Biochemist: The target is thioredoxin 1 from Aquitalea magnusonii: MAFNSTFTPQDQEATAEQLASERGWLLLEFGAPWCAHCQAAQPLLAAAMQAHPQLAHRKIEDGKGRRLGRTFAVKLWPTLILLRDGQEAGRLVRPDNAAAIRQLLDQATANS

The starting binder is a nanobody, numbered sequentially along its chain: QVQLVQSGGGLVQAGGSLRLSCAASVRLFDDIIVGWYRQAPGKQRELVADIDSDGDTFYADSGKGRFTISRDNAKNTVYLQMNRLKPEDTAVYYCHAFVPDSEDLNAWGQGTQVTVSS

Backbone model:
């Protein structure tokens, strides 16, 4: 299940410890439903993820009271973070084109 | 430009207490989240505690029950009270102030060393 258009409900979010123990590639997207930069990035992310149909994608709401964003030092939205076996392989902050997102995601195929 | 000035670190024996302070050059009230992070040698920087503009607090498990974050709005200062310190609490502690999804405020303090001897 590649591109995900729905934020994970807070009571279903993985903990930082659980994410650190997960194997394989995972794309984290931090943001908020009302965030204009996040909304503008959605078609760009969807387009980039067409080349990565097997890449897991989780949308995580950030902000007041949200621990994962603090753990990953997220400040601006959206922030995309690619994990390999729970370790950060790279990130993009407020991407504005699909090519930059594709370059981030291509690490998942280069190191499979 | 936001400046965060930290104080209160140092060397303490296990079981002791320290209070860290973080004073900001601008008002901290409008949607600002202030947190304390720590980084031990060879480790990633990790959240210890944070407090939002409404006074709601969040504590990481490592210091839960021993650490208390508070804010004094009149002094524009956030405190981390650390009790029953253990050698594994040894790290450089950083305060961080930001407004989620805002370019206007994202500031780190200079860091203060906390060393807990056994």
């Amino acid at each position: 299940m590649a591109f995900n258009s729905t934020f994970t409900p807070q009571d279903q979010e993985a903990t930082a410890e659980q994410l650190a123990s997960e194997r394989g590639w995972l794309l984290l997207e931090f943001g908020a439903p009302w965030c204009a930069h996040c909304q503008a990035a959605q078609p760009l992310l969807a387009a980039a993820m067409q080349a990565h149909p097997q890449l897991a994608h989780r949308k995580i709401e950030d902000g007041k009271g949200r621990r994962l964003g603090r753990t990953f030092a997220v400040k601006l939205w959206p922030t995309l973070i690619l994990l390999r076996d729970g370790q950060e392989a790279g990130r993009l902050v407020r991407p504005d084109n699909a090519a930059a997102i594709r370059q981030l995601l291509d690490q998942a195929t280069a190191n499979s | 430009q936001v400046q965060l000035v930290q104080s209160g670190g140092g060397l303490v024996q296990a079981g002791g207490s320290l209070r860290l302070s973080c004073a900001a050059s601008v008002r901290l009230f409008d949607d600002i989240i202030v947190g304390w992070y720590r980084q031990a040698p060879g480790k990633q920087r990790e959240l210890v505690a944070d407090i939002d503009s409404d006074g709601d607090t969040f504590y990481a498990d490592s210091g839960k029950g021993r650490f208390t974050i508070s804010r004094d709005n009149a002094k524009n200062t956030v405190y981390l009270q650390m009790n029953r310190l253990k050698p594994e609490d040894t790290a450089v502690y950083y305060c961080h102030a930001f407004v989620p999804d805002s370019e206007d405020l994202n500031a780190w303090g200079q860091g203060t060393q906390v060393t807990v001897s056994s």

How does it sit?

Structural biologist: Every complex here is a model, so structures and outcomes are predicted, not measured. CDR3 lies along the target's Lys75 to Trp77 loop and reaches its Arg94. CDR2 meets the target's Lys64 and Arg67, while the binder's Ile33 and Leu47 rest against target Arg70.

Biochemist: Take D101R in CDR3. Asp101 hydrogen-bonds to the backbone of target Lys75 and Trp77 and pairs with Arg94. Does the swap weaken binding?

Structural biologist: Yes, binding is predicted to be weaker, with no reliable pose. Arginine probably puts like charge beside target Arg94. The starting design remains the current lead.

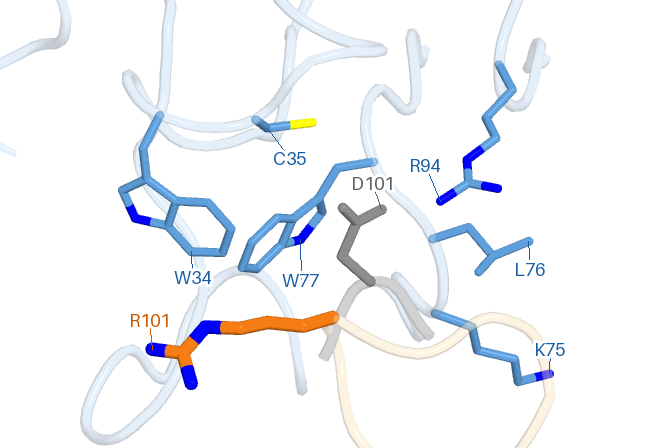
D101R near target Lys75, Trp77 and Arg94, with the old side chain gray, the new one orange and target residues blue. These views use one predicted model apiece and draw its polar contacts as dashes; the description keeps to bonds found in a majority of the models.

Biochemist: In P100F+E103P, Pro100 touched target Gly63 and Trp77, and Glu103 touched Leu76 and paired with Arg94. Is my colleague right to expect poorer binding?

Structural biologist: No, it is predicted to bind more strongly and becomes the current lead. Phe100 additionally reaches target Arg70, while Pro103 keeps Leu76 without the salt bridge. The ring may fill space and proline may stiffen CDR3, but their contributions can't be separated.

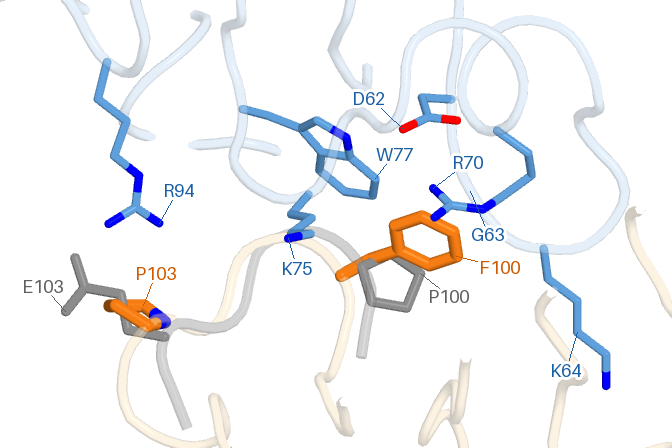
P100F+E103P with target Gly63, Arg70, Trp77 and Arg94.

Biochemist: Asp50 in CDR2 forms a salt bridge with target Arg70. What does D50I do to the complex?

Structural biologist: It is predicted to weaken it greatly, leaving no dependable pose. Isoleucine probably deprives that arginine of a needed counter-charge.

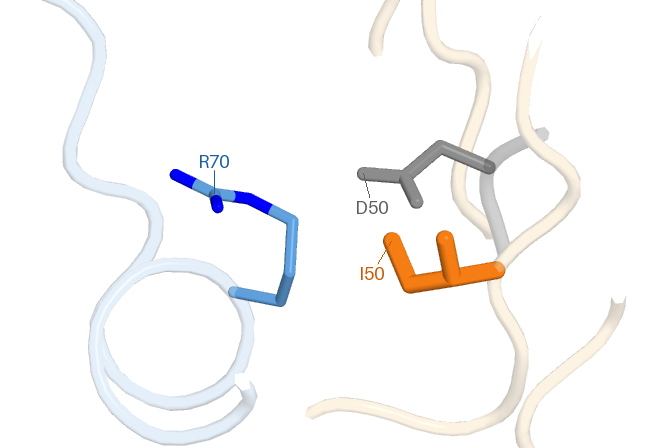
D50I beside target Arg70.

Biochemist: Phe58 in CDR2 lies against target Arg67, Arg70 and Thr71. Does F58P weaken binding?

Structural biologist: Yes, severely in the prediction, and the pose is uncertain. Proline may cover this helical patch poorly and distort the binder's strand.

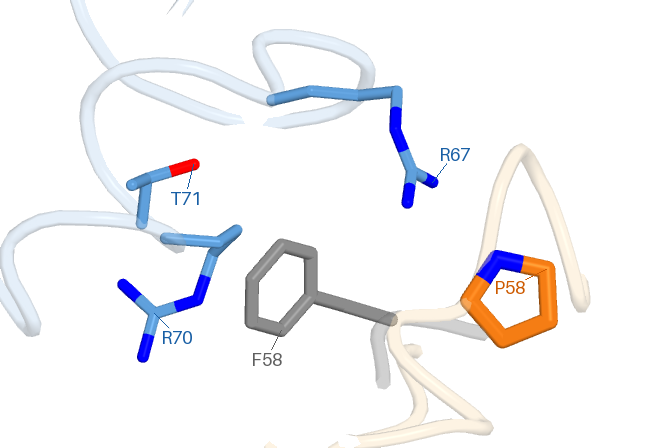
F58P laid onto the earlier pose, with target Arg67, Arg70 and Thr71.

Biochemist: Phe98 in CDR3 rests on target Lys75. My colleague expects F98L to bind more poorly. Do you?

Structural biologist: Yes, much more poorly by prediction, with no convincing pose. Leucine keeps the hydrophobicity but lacks the flat aromatic face that probably suits a long, positively charged side chain.

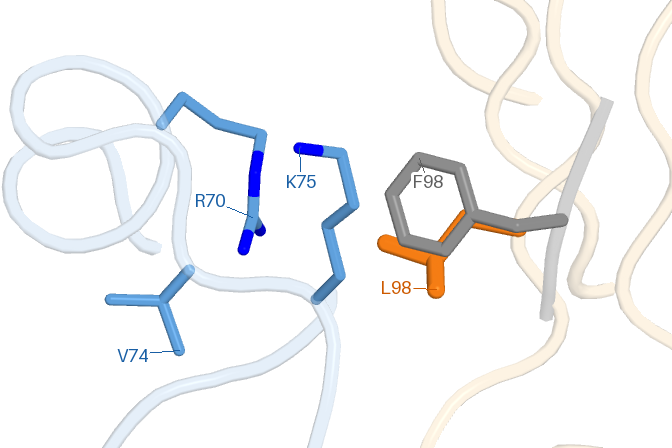
F98L near target Arg70, Val74 and Lys75.

Biochemist: Phe100 touches target Gly63, Arg70 and Trp77. What does F100L do?

Structural biologist: It weakens predicted binding. Leu100 keeps Gly63 and Trp77 but trades Arg70 for Lys75, suggesting that the ring spans this site better.

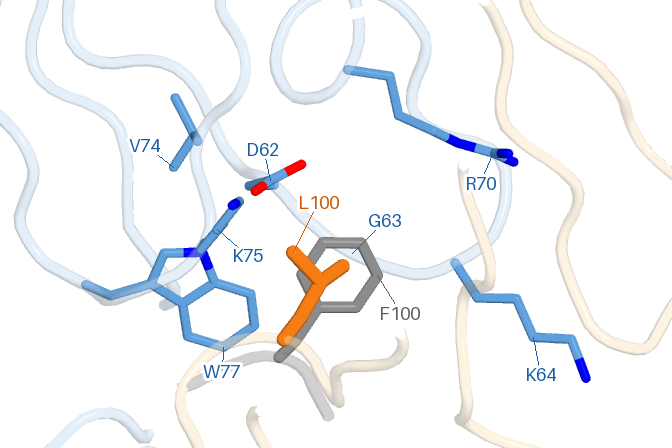
F100L among target Gly63, Arg70, Lys75 and Trp77.

Biochemist: D50M+F58W replaces the acid paired with target Arg70 and the ring against Arg67, Arg70 and Thr71. Is binding weaker?

Structural biologist: Far weaker, the model predicts, with no settled pose. Losing the charge could suffice, as D50I suggests, so tryptophan can't be judged separately.

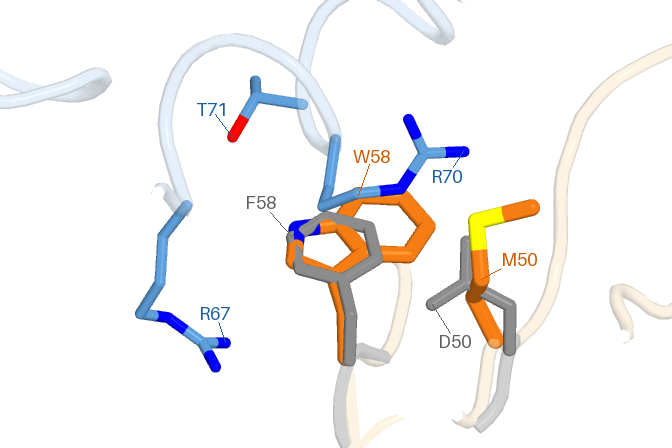
D50M+F58W laid onto the earlier pose, with target Arg67, Arg70 and Thr71.

Biochemist: F58V alone puts valine on that same patch. Would you share my colleague's expectation of poorer binding?

Structural biologist: No, predicted binding is stronger, making this the current lead. Val58 keeps the same partners, binder Asp52 gains a salt bridge to target Arg70, and binder Leu47 reaches Thr71. A compact, branched side chain may let its neighbours settle closer.

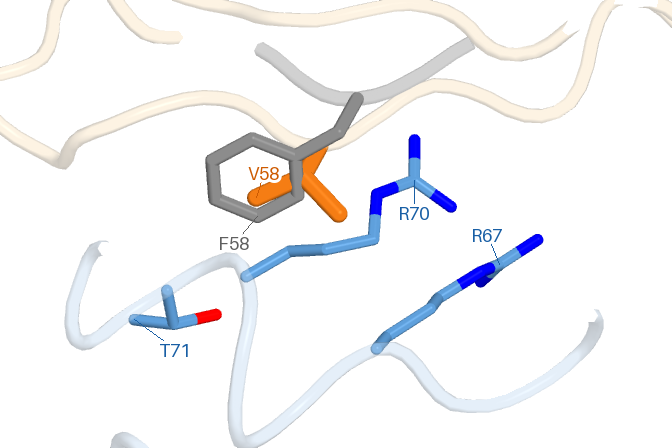
F58V against target Arg67, Arg70 and Thr71.

Biochemist: Asp101 still holds the target's loop backbone and Arg94. How does D101M affect the complex?

Structural biologist: It greatly weakens predicted binding. Met101 keeps the backbone-to-backbone bond with target Lys75 and touches Leu76 and Trp77, but loses the Trp77 hydrogen bond and Arg94 salt bridge. Greasy contact apparently can't replace them.

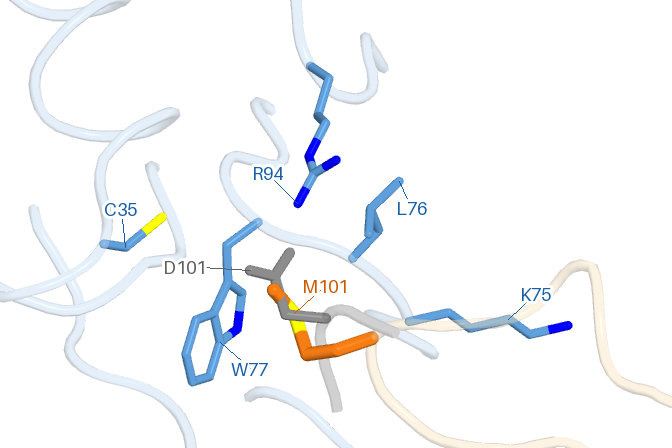
D101M with target Lys75, Leu76, Trp77 and Arg94.

Biochemist: Does D101I, replacing that same aspartate, weaken binding?

Structural biologist: Yes, it is predicted to be far weaker, without a trustworthy pose. Like arginine and methionine, isoleucine lacks the carboxylate this site seems to need.

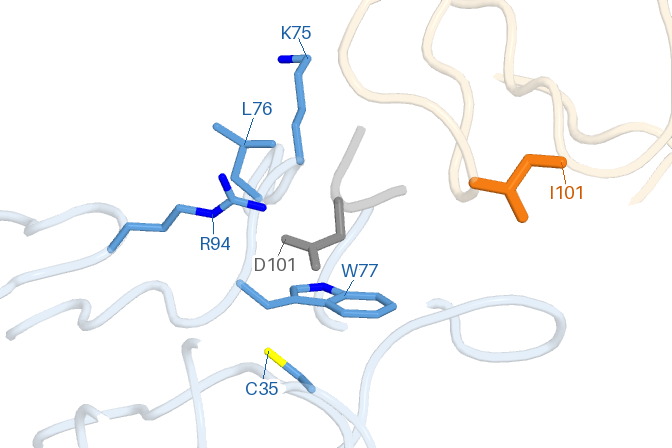
D101I laid onto the earlier pose, with target Lys75, Trp77 and Arg94.

Biochemist: V58A trims the side chain against target Arg67, Arg70 and Thr71. My colleague expects poorer binding. Your opinion?

Structural biologist: The prediction agrees, by a wide margin. Ala58 makes no lasting contact, and binder Asp50 and Asp52 lose their salt bridges to target Arg70. Alanine is probably too small to hold the arrangement.

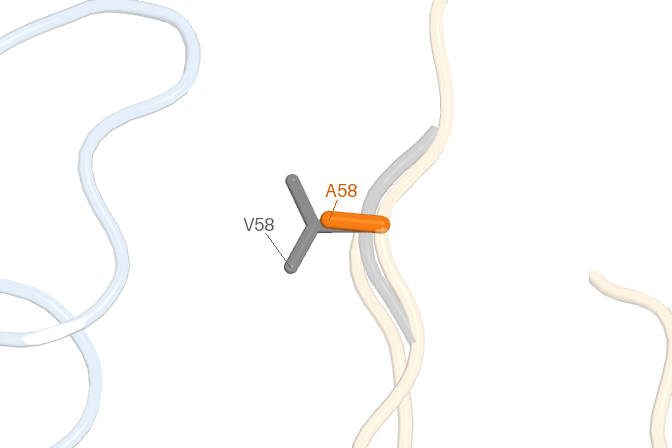
V58A with the old binder laid onto the new pose and no target residue close enough to draw.

Biochemist: What does F98W do, enlarging the ring on target Lys75?

Structural biologist: It strengthens the modelled complex and becomes the current lead. Trp98 touches both Arg70 and Lys75 of the target, and binder His96 gains a hydrogen bond to Lys75. Together with F98L, this suggests a broad aromatic face suits those cationic side chains.

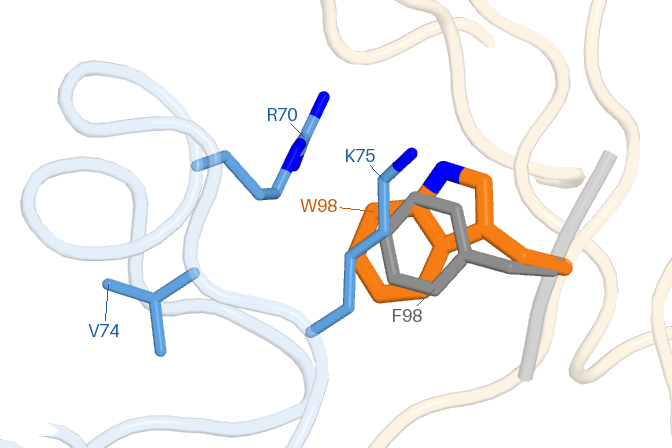
F98W with target Arg70, Val74 and Lys75.

Biochemist: Ser102 in CDR3 only grazes target Lys75 and Leu76. Does S102D weaken binding?

Structural biologist: No, predicted binding is about the same, so the current lead stays. Asp102 is just as peripheral, and its charge apparently finds no partner.

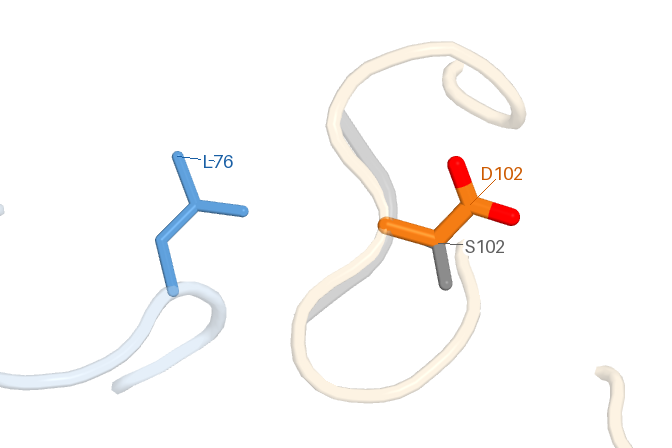
S102D near target Leu76.

Biochemist: His96 in CDR3 leans on target Lys75 and hydrogen-bonds to it. Is H96N a poorer binder, as my colleague supposes?

Structural biologist: No, it is computed to bind more strongly and becomes the current lead. Asn96 keeps the hydrogen bond without the packing. A small amide may suit lysine better, though the contacts don't really explain the gain.

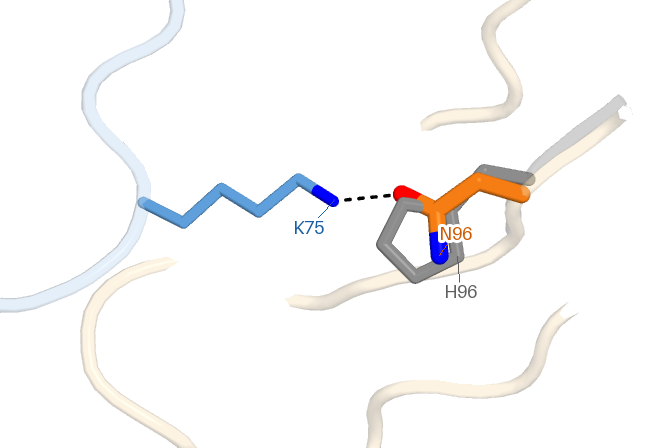
H96N beside target Lys75.

Biochemist: Asp52 in CDR2 pairs with target Arg70. What comes of D52Y?

Structural biologist: Much weaker predicted binding. Tyr52 lies against target Lys64 instead, and binder Asp56 loses its bonds to Arg67 and Arg70. Trading an acid for a bulky ring probably unsettles the whole charged cluster.

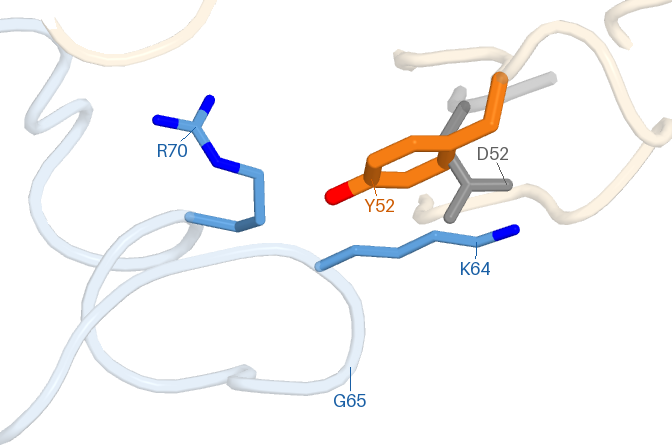
D52Y with target Lys64, Gly65 and Arg70.

Biochemist: Phe100 now touches target Asp62, Gly63, Arg70 and Trp77, while Ser102 skims Leu76. Does F100L+S102G weaken binding?

Structural biologist: Yes, sharply in the prediction. Leu100 again exchanges target Arg70 for Lys75, and Gly102 makes little contact. Leucine alone was unfavorable earlier; glycine may add flexibility, but its share is unknown.

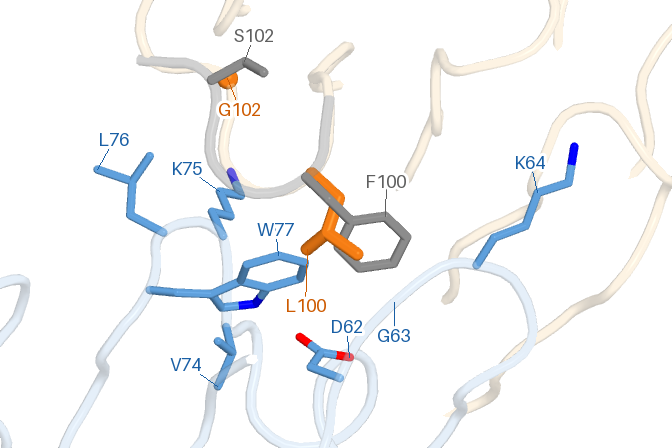
F100L+S102G with target Gly63, Lys75, Leu76 and Trp77.

Biochemist: D54K reverses a CDR2 charge paired with target Lys64. Should my colleague expect poorer binding?

Structural biologist: No, predicted binding is comparable, and the current lead stays. Lys54 hardly meets target Lys64, so that salt bridge seems dispensable, perhaps because it is exposed to solvent.

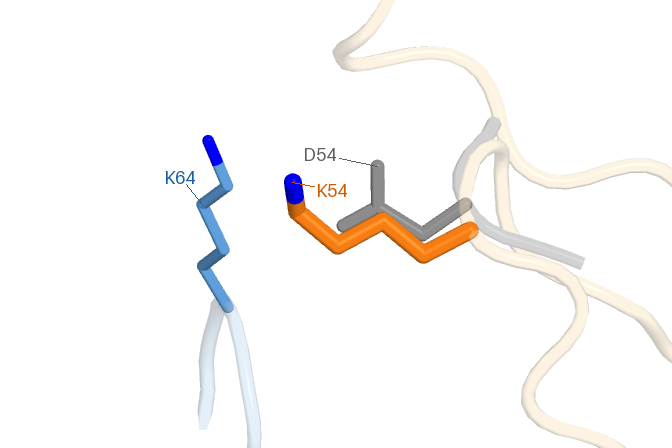
D54K near target Lys64.

Biochemist: Which design is best overall?

Structural biologist: The one carrying F58V+H96N+F98W+P100F+E103P, with a confidently modelled interface and far stronger predicted binding than the start: QVQLVQSGGGLVQAGGSLRLSCAASVRLFDDIIVGWYRQAPGKQRELVADIDSDGDTVYADSGKGRFTISRDNAKNTVYLQMNRLKPEDTAVYYCNAWVFDSPDLNAWGQGTQVTVSS

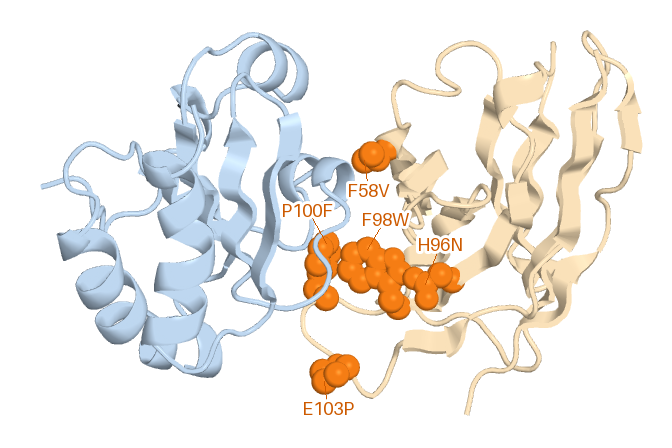
The final complex, with the target pale blue, the binder pale orange and side chains that differ from the start as orange spheres.

Biochemist: So what does this target want from a binder?

Structural biologist: The predictions favor acids and aromatic rings against its positively charged surface. Binder Asp50 and Asp52 pair with target Arg70, supported by Asp56, while Asp101 holds the Trp77 backbone and Arg94. Position 98 does best with tryptophan against target Arg70 and Lys75, and position 100 with phenylalanine reaching Arg70 and Trp77. Compact valine suits 58, and asparagine at 96 suits target Lys75. Pro103 lies on target Leu76 and Arg94, though its own benefit is unproven.

The models argue against removing the acids at 50, 52 or 101, putting leucine at 98 or 100, or using proline or alanine at 58. Changing the charge at 54 or 102 makes little predicted difference.